# A minibinder interface with a cyanobacterial PIN domain protein

The site on this PIN domain-containing protein from Cyanophyceae posed a problem of mixed chemistry. Hydrophobic side chains lay among acids, lysines and small polar groups, so a binder had to cover greasy surface while accommodating neighbours that are costly to strip of water.

Target sequence: MNGMKLDYLIDTNIFISLFNDQLSEPIPDSQLGYSIITKIELLSFTSLSEEEEKLIRTSLKSLSEISLNSNIADIAEKTIQLRQKYNLKIPDAIIVSSAWETQSILITNDQQLKKINEIEIISLGTKTP

Starting binder, 74 residues: MKIKISKNNLEWLIGAAAIATRVHGGLSDASDEAVIERYFENPDEDVLDIVSGYTVEQIKAVMRRELERYRASQ

Backbone model:
């Protein structure tokens, strides 16, 4: 009925920083998930090698994917509300709605999302260029 | 996006696999060593291929570290 409870939902930019070795703070060792949107965004990068694609897919395999069709209507309603309230682009709104639906903390470094009051949001430090 | 095959990424992957084994294998009350033993009964070949530069004992050491951190965070 309900999806598995998650501690944290990981946004796309965190995976990008992880895979670029740019995180200076670790992702918590917890029950972690990601939105299907994040999987699409990561695997849609042009010119991914077979090895890079394998690393991404294998890394996500160990995490919980929020893609259950039974939750799609509730996530869509939350997405509508968040877009109206905060003027979010659809991908961001779906990711935030997924954290809201699963009652998980969103990990993201997108500062525009910090204004969202419906969920708890944390950021992770990155290495200075 | 540039993906680096780095110690941090490899060890994160190893830790994620160990935590998934505990959580999805119904091993919440099992010792860290029991979780590791369960993983190696049927390991994910893609994980092992990606971390092929690590010995089994090095993989287990990473798993012990990450499982301990997971338990401490509960």

All structures and outcomes here came from computation rather than measurement. Each mutant of the binder was built on, and compared with, the baseline, meaning the best design up to that point.

## The central helices and their flanks

Against the baseline, Trp12→Tyr/Ile50→Ala was predicted to make a much poorer binder. Binder Trp12 had rested against target Leu18, Ile27, Ser59 and Leu63, and binder Ile50 against target Lys54, Leu55 and Thr58. The mutant could not be placed reliably, perhaps because both patches lost hydrophobic bulk.

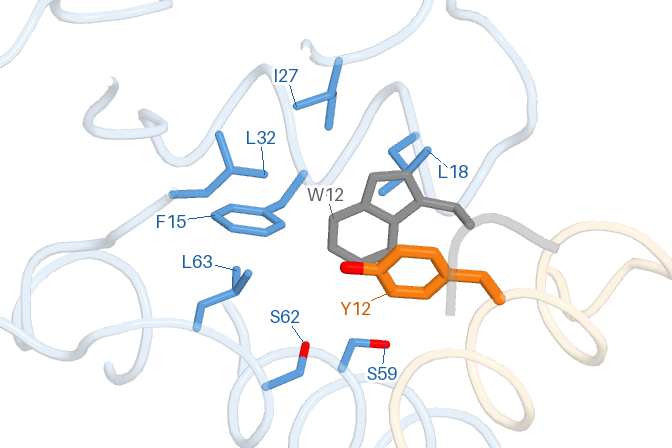
Trp12→Tyr, with the old side chain gray, the new one orange and target residues, including Leu18, Ile27 and Leu63, blue. Dashes in these pictures mark polar contacts in a single prediction; a bond that most other predictions lack is treated as absent in the text.

Trp12→Phe/Ile50→Gly left the modelled hold on the target far looser. Again no dependable arrangement emerged. Phenylalanine covers less surface than tryptophan, and glycine removes packing and can destabilize a helix, so either could have been responsible.

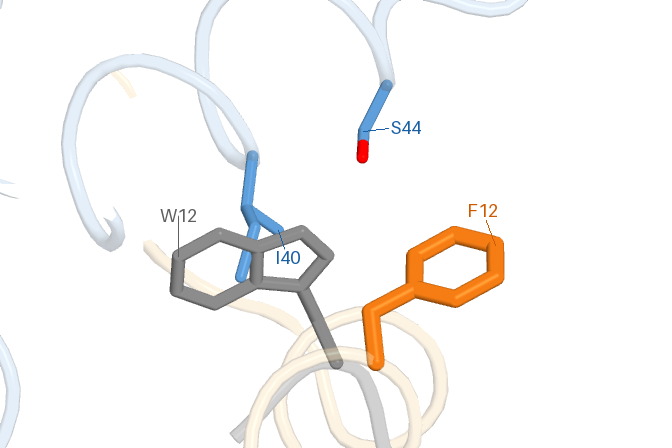
Trp12→Phe near target Ile40 and Ser44, with the old binder superimposed on the new pose.

With Ala20→Pro/Ile50→Leu, binding was expected to decrease. Leucine kept the isoleucine's partners, but proline only grazed target Ser62, where alanine had packed, and binder Ile19 left target Asp29. Proline may have distorted helix 1, though the leucine's different shape could also have mattered.

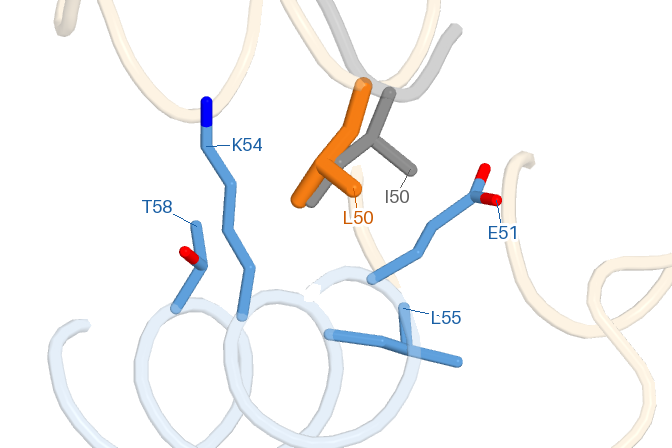
Ile50→Leu beside target Lys54, Leu55 and Thr58.

For Asp46→Leu/Gln74→Lys, predicted affinity fell sharply. Binder Asp46 had formed salt bridges with target Lys54 and Lys61, while binder Gln74 hardly reached target Asp7. Leucine cannot pair with a charge, but without a trustworthy model of the complex the cause stayed open.

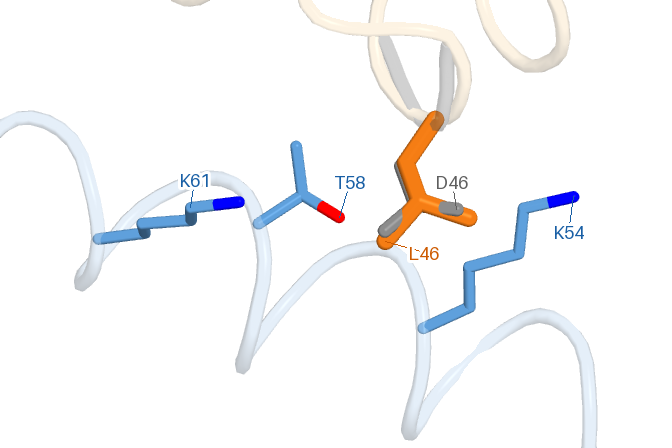
Asp46→Leu with target Lys54, Thr58 and Lys61.

## The N-terminal loop and the polar rim

Ile5→Lys/Ser28→Glu read as a large gain in predicted affinity. Binder Ile5 had merely brushed target Leu55, whereas lysine formed a salt bridge with target Glu51. Nearby, binder Ser6 gained a hydrogen bond to target Asp21, and binder Asn9 traded its bond to the target's Phe19 backbone for packing on Leu18. Binder position 28 had no stable contact in either form, making the lysine the likelier, though unproven, cause. This mutant became the baseline.

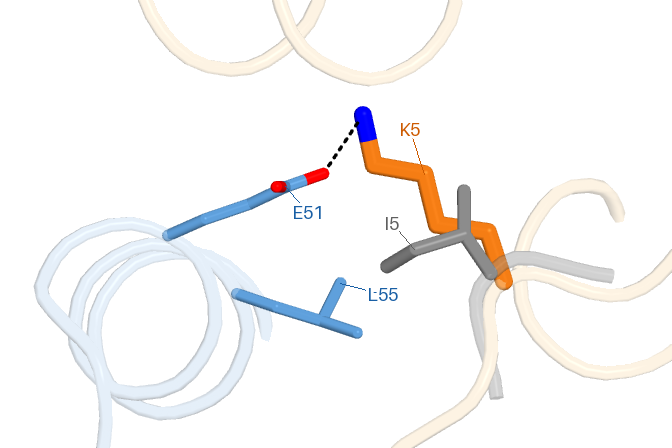
Ile5→Lys beside target Glu51 and Leu55.

Against this new baseline, Asn8→Gln/Ala20→Tyr was predicted to leave binding essentially unchanged. Glutamine gave up a hydrogen bond to target Asp21, instead lying against target Leu18 and Leu23 and bonding to the latter's backbone. Tyrosine, like alanine, touched target Ser62. The exchanges may have balanced, and the pair was not kept.

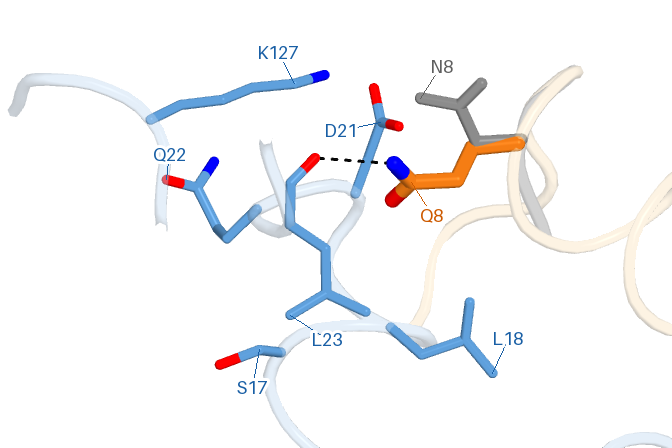
Asn8→Gln among target Leu18, Asp21 and Leu23.

Val23→Glu/Asp44→Glu left the computed hold much looser. Binder Glu23 hydrogen-bonded to target Gln31 but lacked valine's packing on target Met4. Binder Glu44 kept the negative charge yet lost the salt bridge to target Lys61, suggesting that side-chain length mattered there.

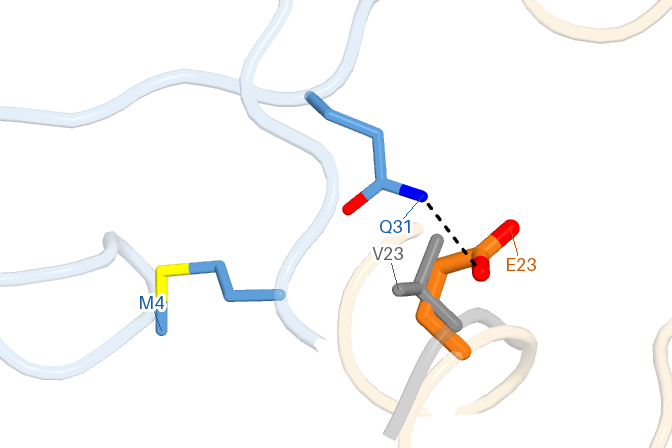
Val23→Glu with target Met4 and Gln31.

With Asn8→Gln/Glu66→Lys, binding was expected to increase. Binder Glu66 had put a negative charge beside target Asp29. Lysine replaced that repulsion with a salt bridge, and binder Arg69 gained one to the same aspartate. Glutamine repeated its contacts with target Leu18 and Leu23, but its earlier neutral pairing pointed to the charge reversal as the probable cause. Both mutations entered the baseline.

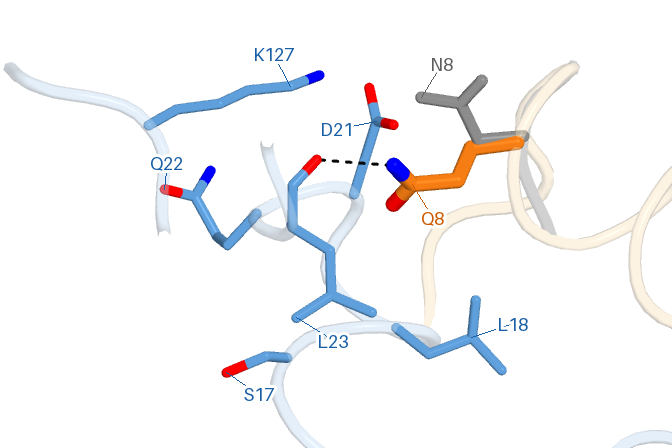
Asn8→Gln, here from the mutant carrying Glu66→Lys, near target Leu18, Asp21 and Leu23.

For Ile19→Val/Arg69→Asn, predicted affinity stayed about level. Valine no longer reached target Asp29, and asparagine offered that residue a hydrogen bond in place of a salt bridge. Binder Lys66 may have supplied enough countercharge alone. The baseline stood.

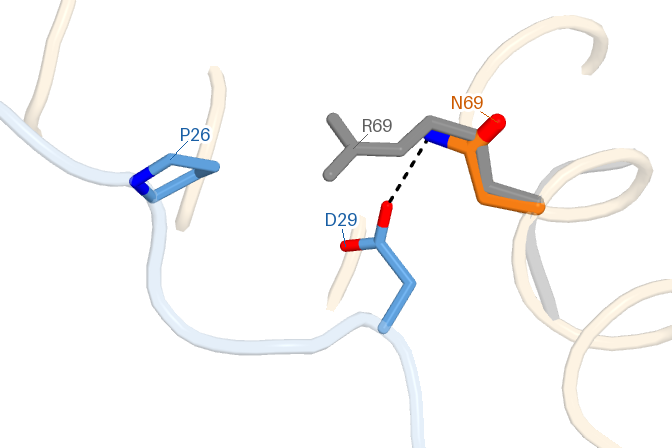
Arg69→Asn beside target Pro26 and Asp29.

## Packing along and around helix 1

Ile3→Tyr/Tyr70→Thr read as a heavy loss in predicted affinity. Binder Tyr3 retained target Phe19 and Glu52 but exchanged Ile56 for Leu55. Binder Thr70 reached only target Asp29, losing the old ring's packing on Ser30 and Gln31 and its hydrogen bond to Gln31. A poorer fit at either position could have explained the result.

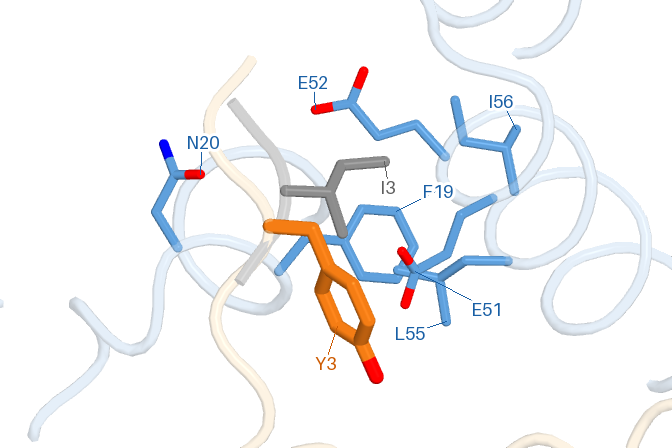
Ile3→Tyr among target Phe19, Glu52, Leu55 and Ile56.

Ala16→Leu/Arg69→Val was predicted to make a poorer binder than the baseline. Leucine packed against target Ser59, Ser62 and Leu63, where alanine had made little contact, but binder Trp12 lost target Ser59, hinting at crowding. Valine forfeited the salt bridge to target Asp29, although that loss had been tolerated with asparagine.

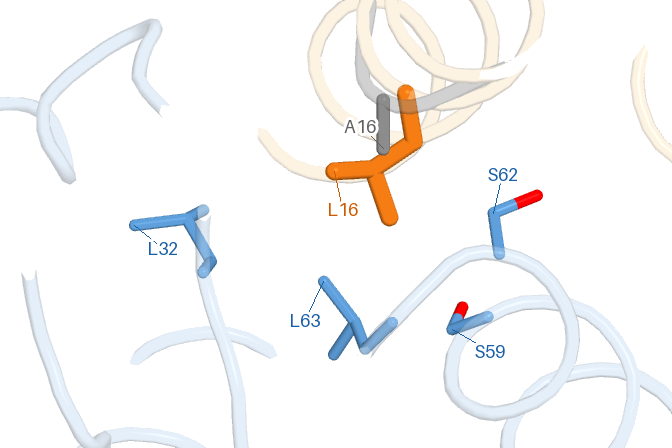
Ala16→Leu with target Leu32, Ser59, Ser62 and Leu63.

Leu13→Lys/Ala20→Ile loosened the modelled hold greatly. Lysine hydrogen-bonded to target Ser59 but lost leucine's contact with target Thr58, while isoleucine stayed on target Ser62. Binder Gln8 and Asn9 also shed contacts with target Leu23 and Leu18, respectively. Partly burying an unpaired charge was a plausible cost, though not separable from the isoleucine's effect.

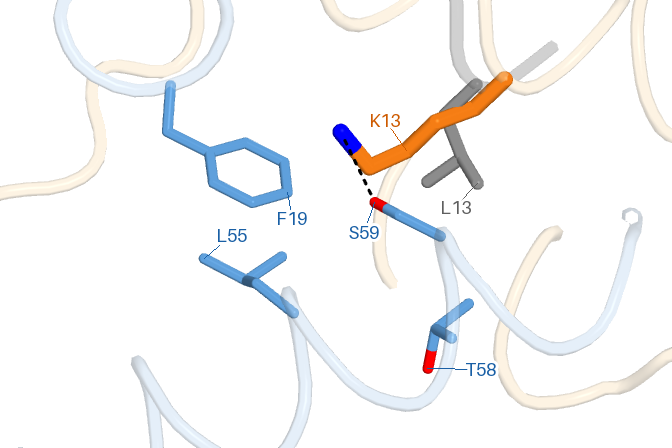
Leu13→Lys near target Phe19, Leu55, Thr58 and Ser59.

## The outer contacts and neighbouring pockets

With Val23→Phe/Asp44→Trp, binding was expected to decline. Phenylalanine spread over target Met4, Lys5 and Gln31, and tryptophan lay against target Lys61 and Ser62. The added surface may not have repaid the lost salt bridge to Lys61.

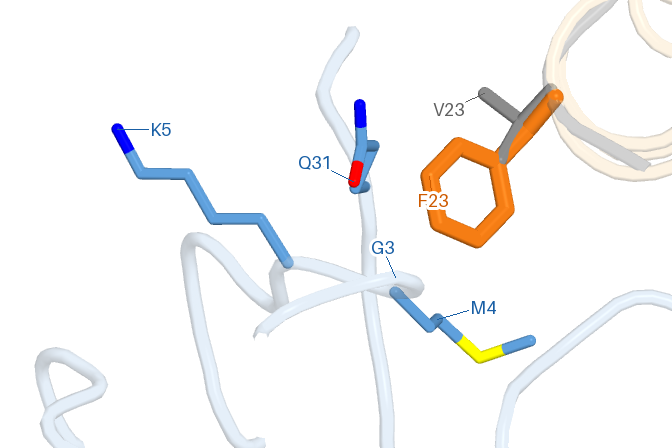
Val23→Phe beside target Met4, Lys5 and Gln31.

For Lys2→His/His24→Tyr, computed affinity hardly moved. Binder position 2 only skimmed target Phe19 and Asn20 with either side chain. Tyrosine turned glancing contacts into packing on target Met4 and a hydrogen bond to target Ser64, and the contacts did not explain why this brought no benefit. Neither mutation was kept.

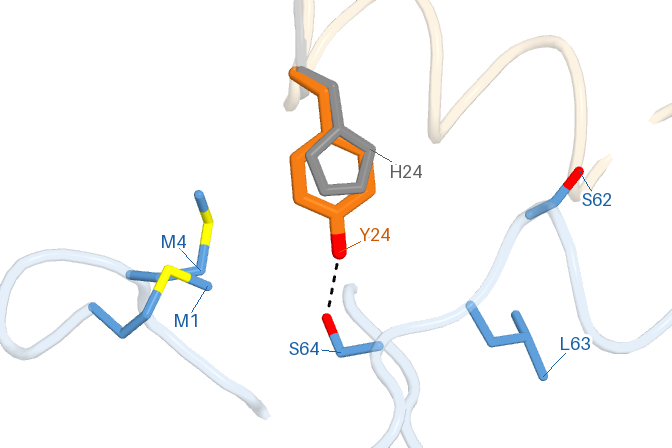
His24→Tyr with target Met4, Ser62 and Ser64.

Asp46→His/Arg69→His read as no real difference in predicted affinity. Binder His46 still packed on target Lys54 and Thr58, and binder His69 hydrogen-bonded to target Asp29, but the salt bridges from both positions were gone. Those bridges may have been worth little, as is common where water competes. The baseline was retained.

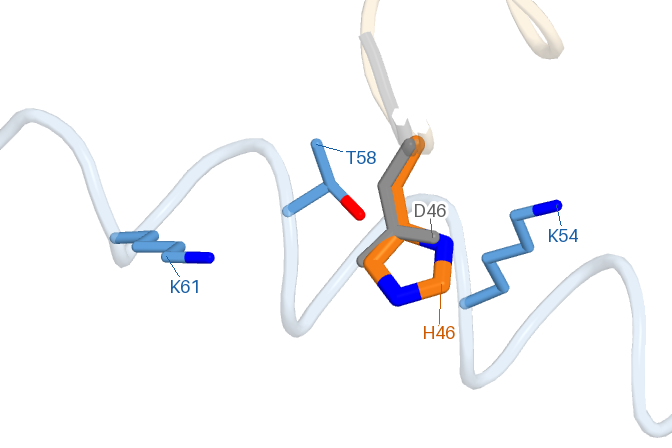
Asp46→His beside target Lys54, Thr58 and Lys61.

Against the baseline, Ile3→Val/Ala16→Tyr was predicted to give a weaker binder. Valine kept the isoleucine's partners and added target Leu55. Tyrosine reached target Leu32 and Leu63 and bonded to the backbone of target Pro28 and Ser30. However, binder Lys66 and Tyr70 lost packing on target Asp29, and binder Asn9 its bond to target Leu18, as if the larger ring had shifted the interface.

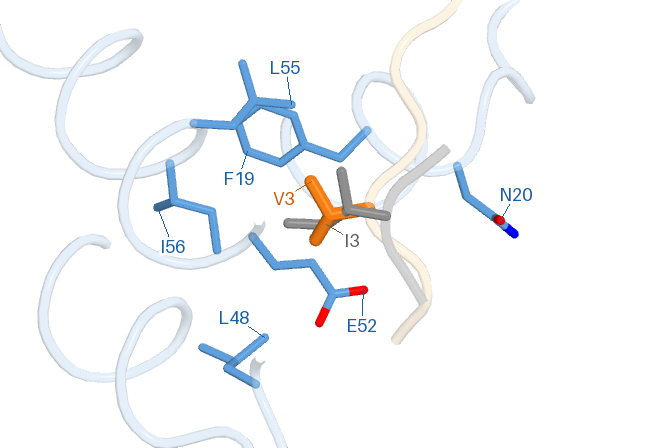
Ile3→Val among target Phe19, Glu52, Leu55 and Ile56.

## The whole interface

The best design carried Ile5→Lys/Asn8→Gln/Ser28→Glu/Glu66→Lys and was predicted to bind far better than the start, in a confidently modelled complex.

Final sequence: MKIKKSKQNLEWLIGAAAIATRVHGGLEDASDEAVIERYFENPDEDVLDIVSGYTVEQIKAVMRRKLERYRASQ

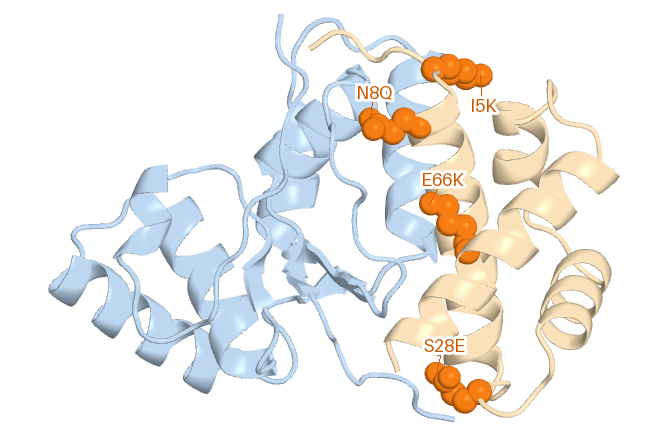
The final complex, with the target pale blue, the binder pale orange and side chains that differ from the start as orange spheres.

Because mutations came in pairs, preferences at single positions remained inferences. The predictions favored a hydrophobic framework: binder Trp12 against target Leu18, Ile27 and Leu63, binder Leu13 and Ile50 along the target helix bearing Thr58, and binder Ile3 against target Phe19 and Ile56. Binder Val23 and Tyr70 extended that packing to target Gln31.

Around this framework, they favored complementary charges: binder Lys5 for target Glu51, binder Lys66 for target Asp29, and the short binder Asp44 for target Lys61. Binder positions 2, 19, 24, 46 and 69 tolerated some substitution. The predictions argued against an acid facing target Asp29 and, on the binder, against shrinking positions 12 and 50 together, charge at 13 or 23, proline at 20, and bulk at 16, where new contacts came with the loss of existing ones.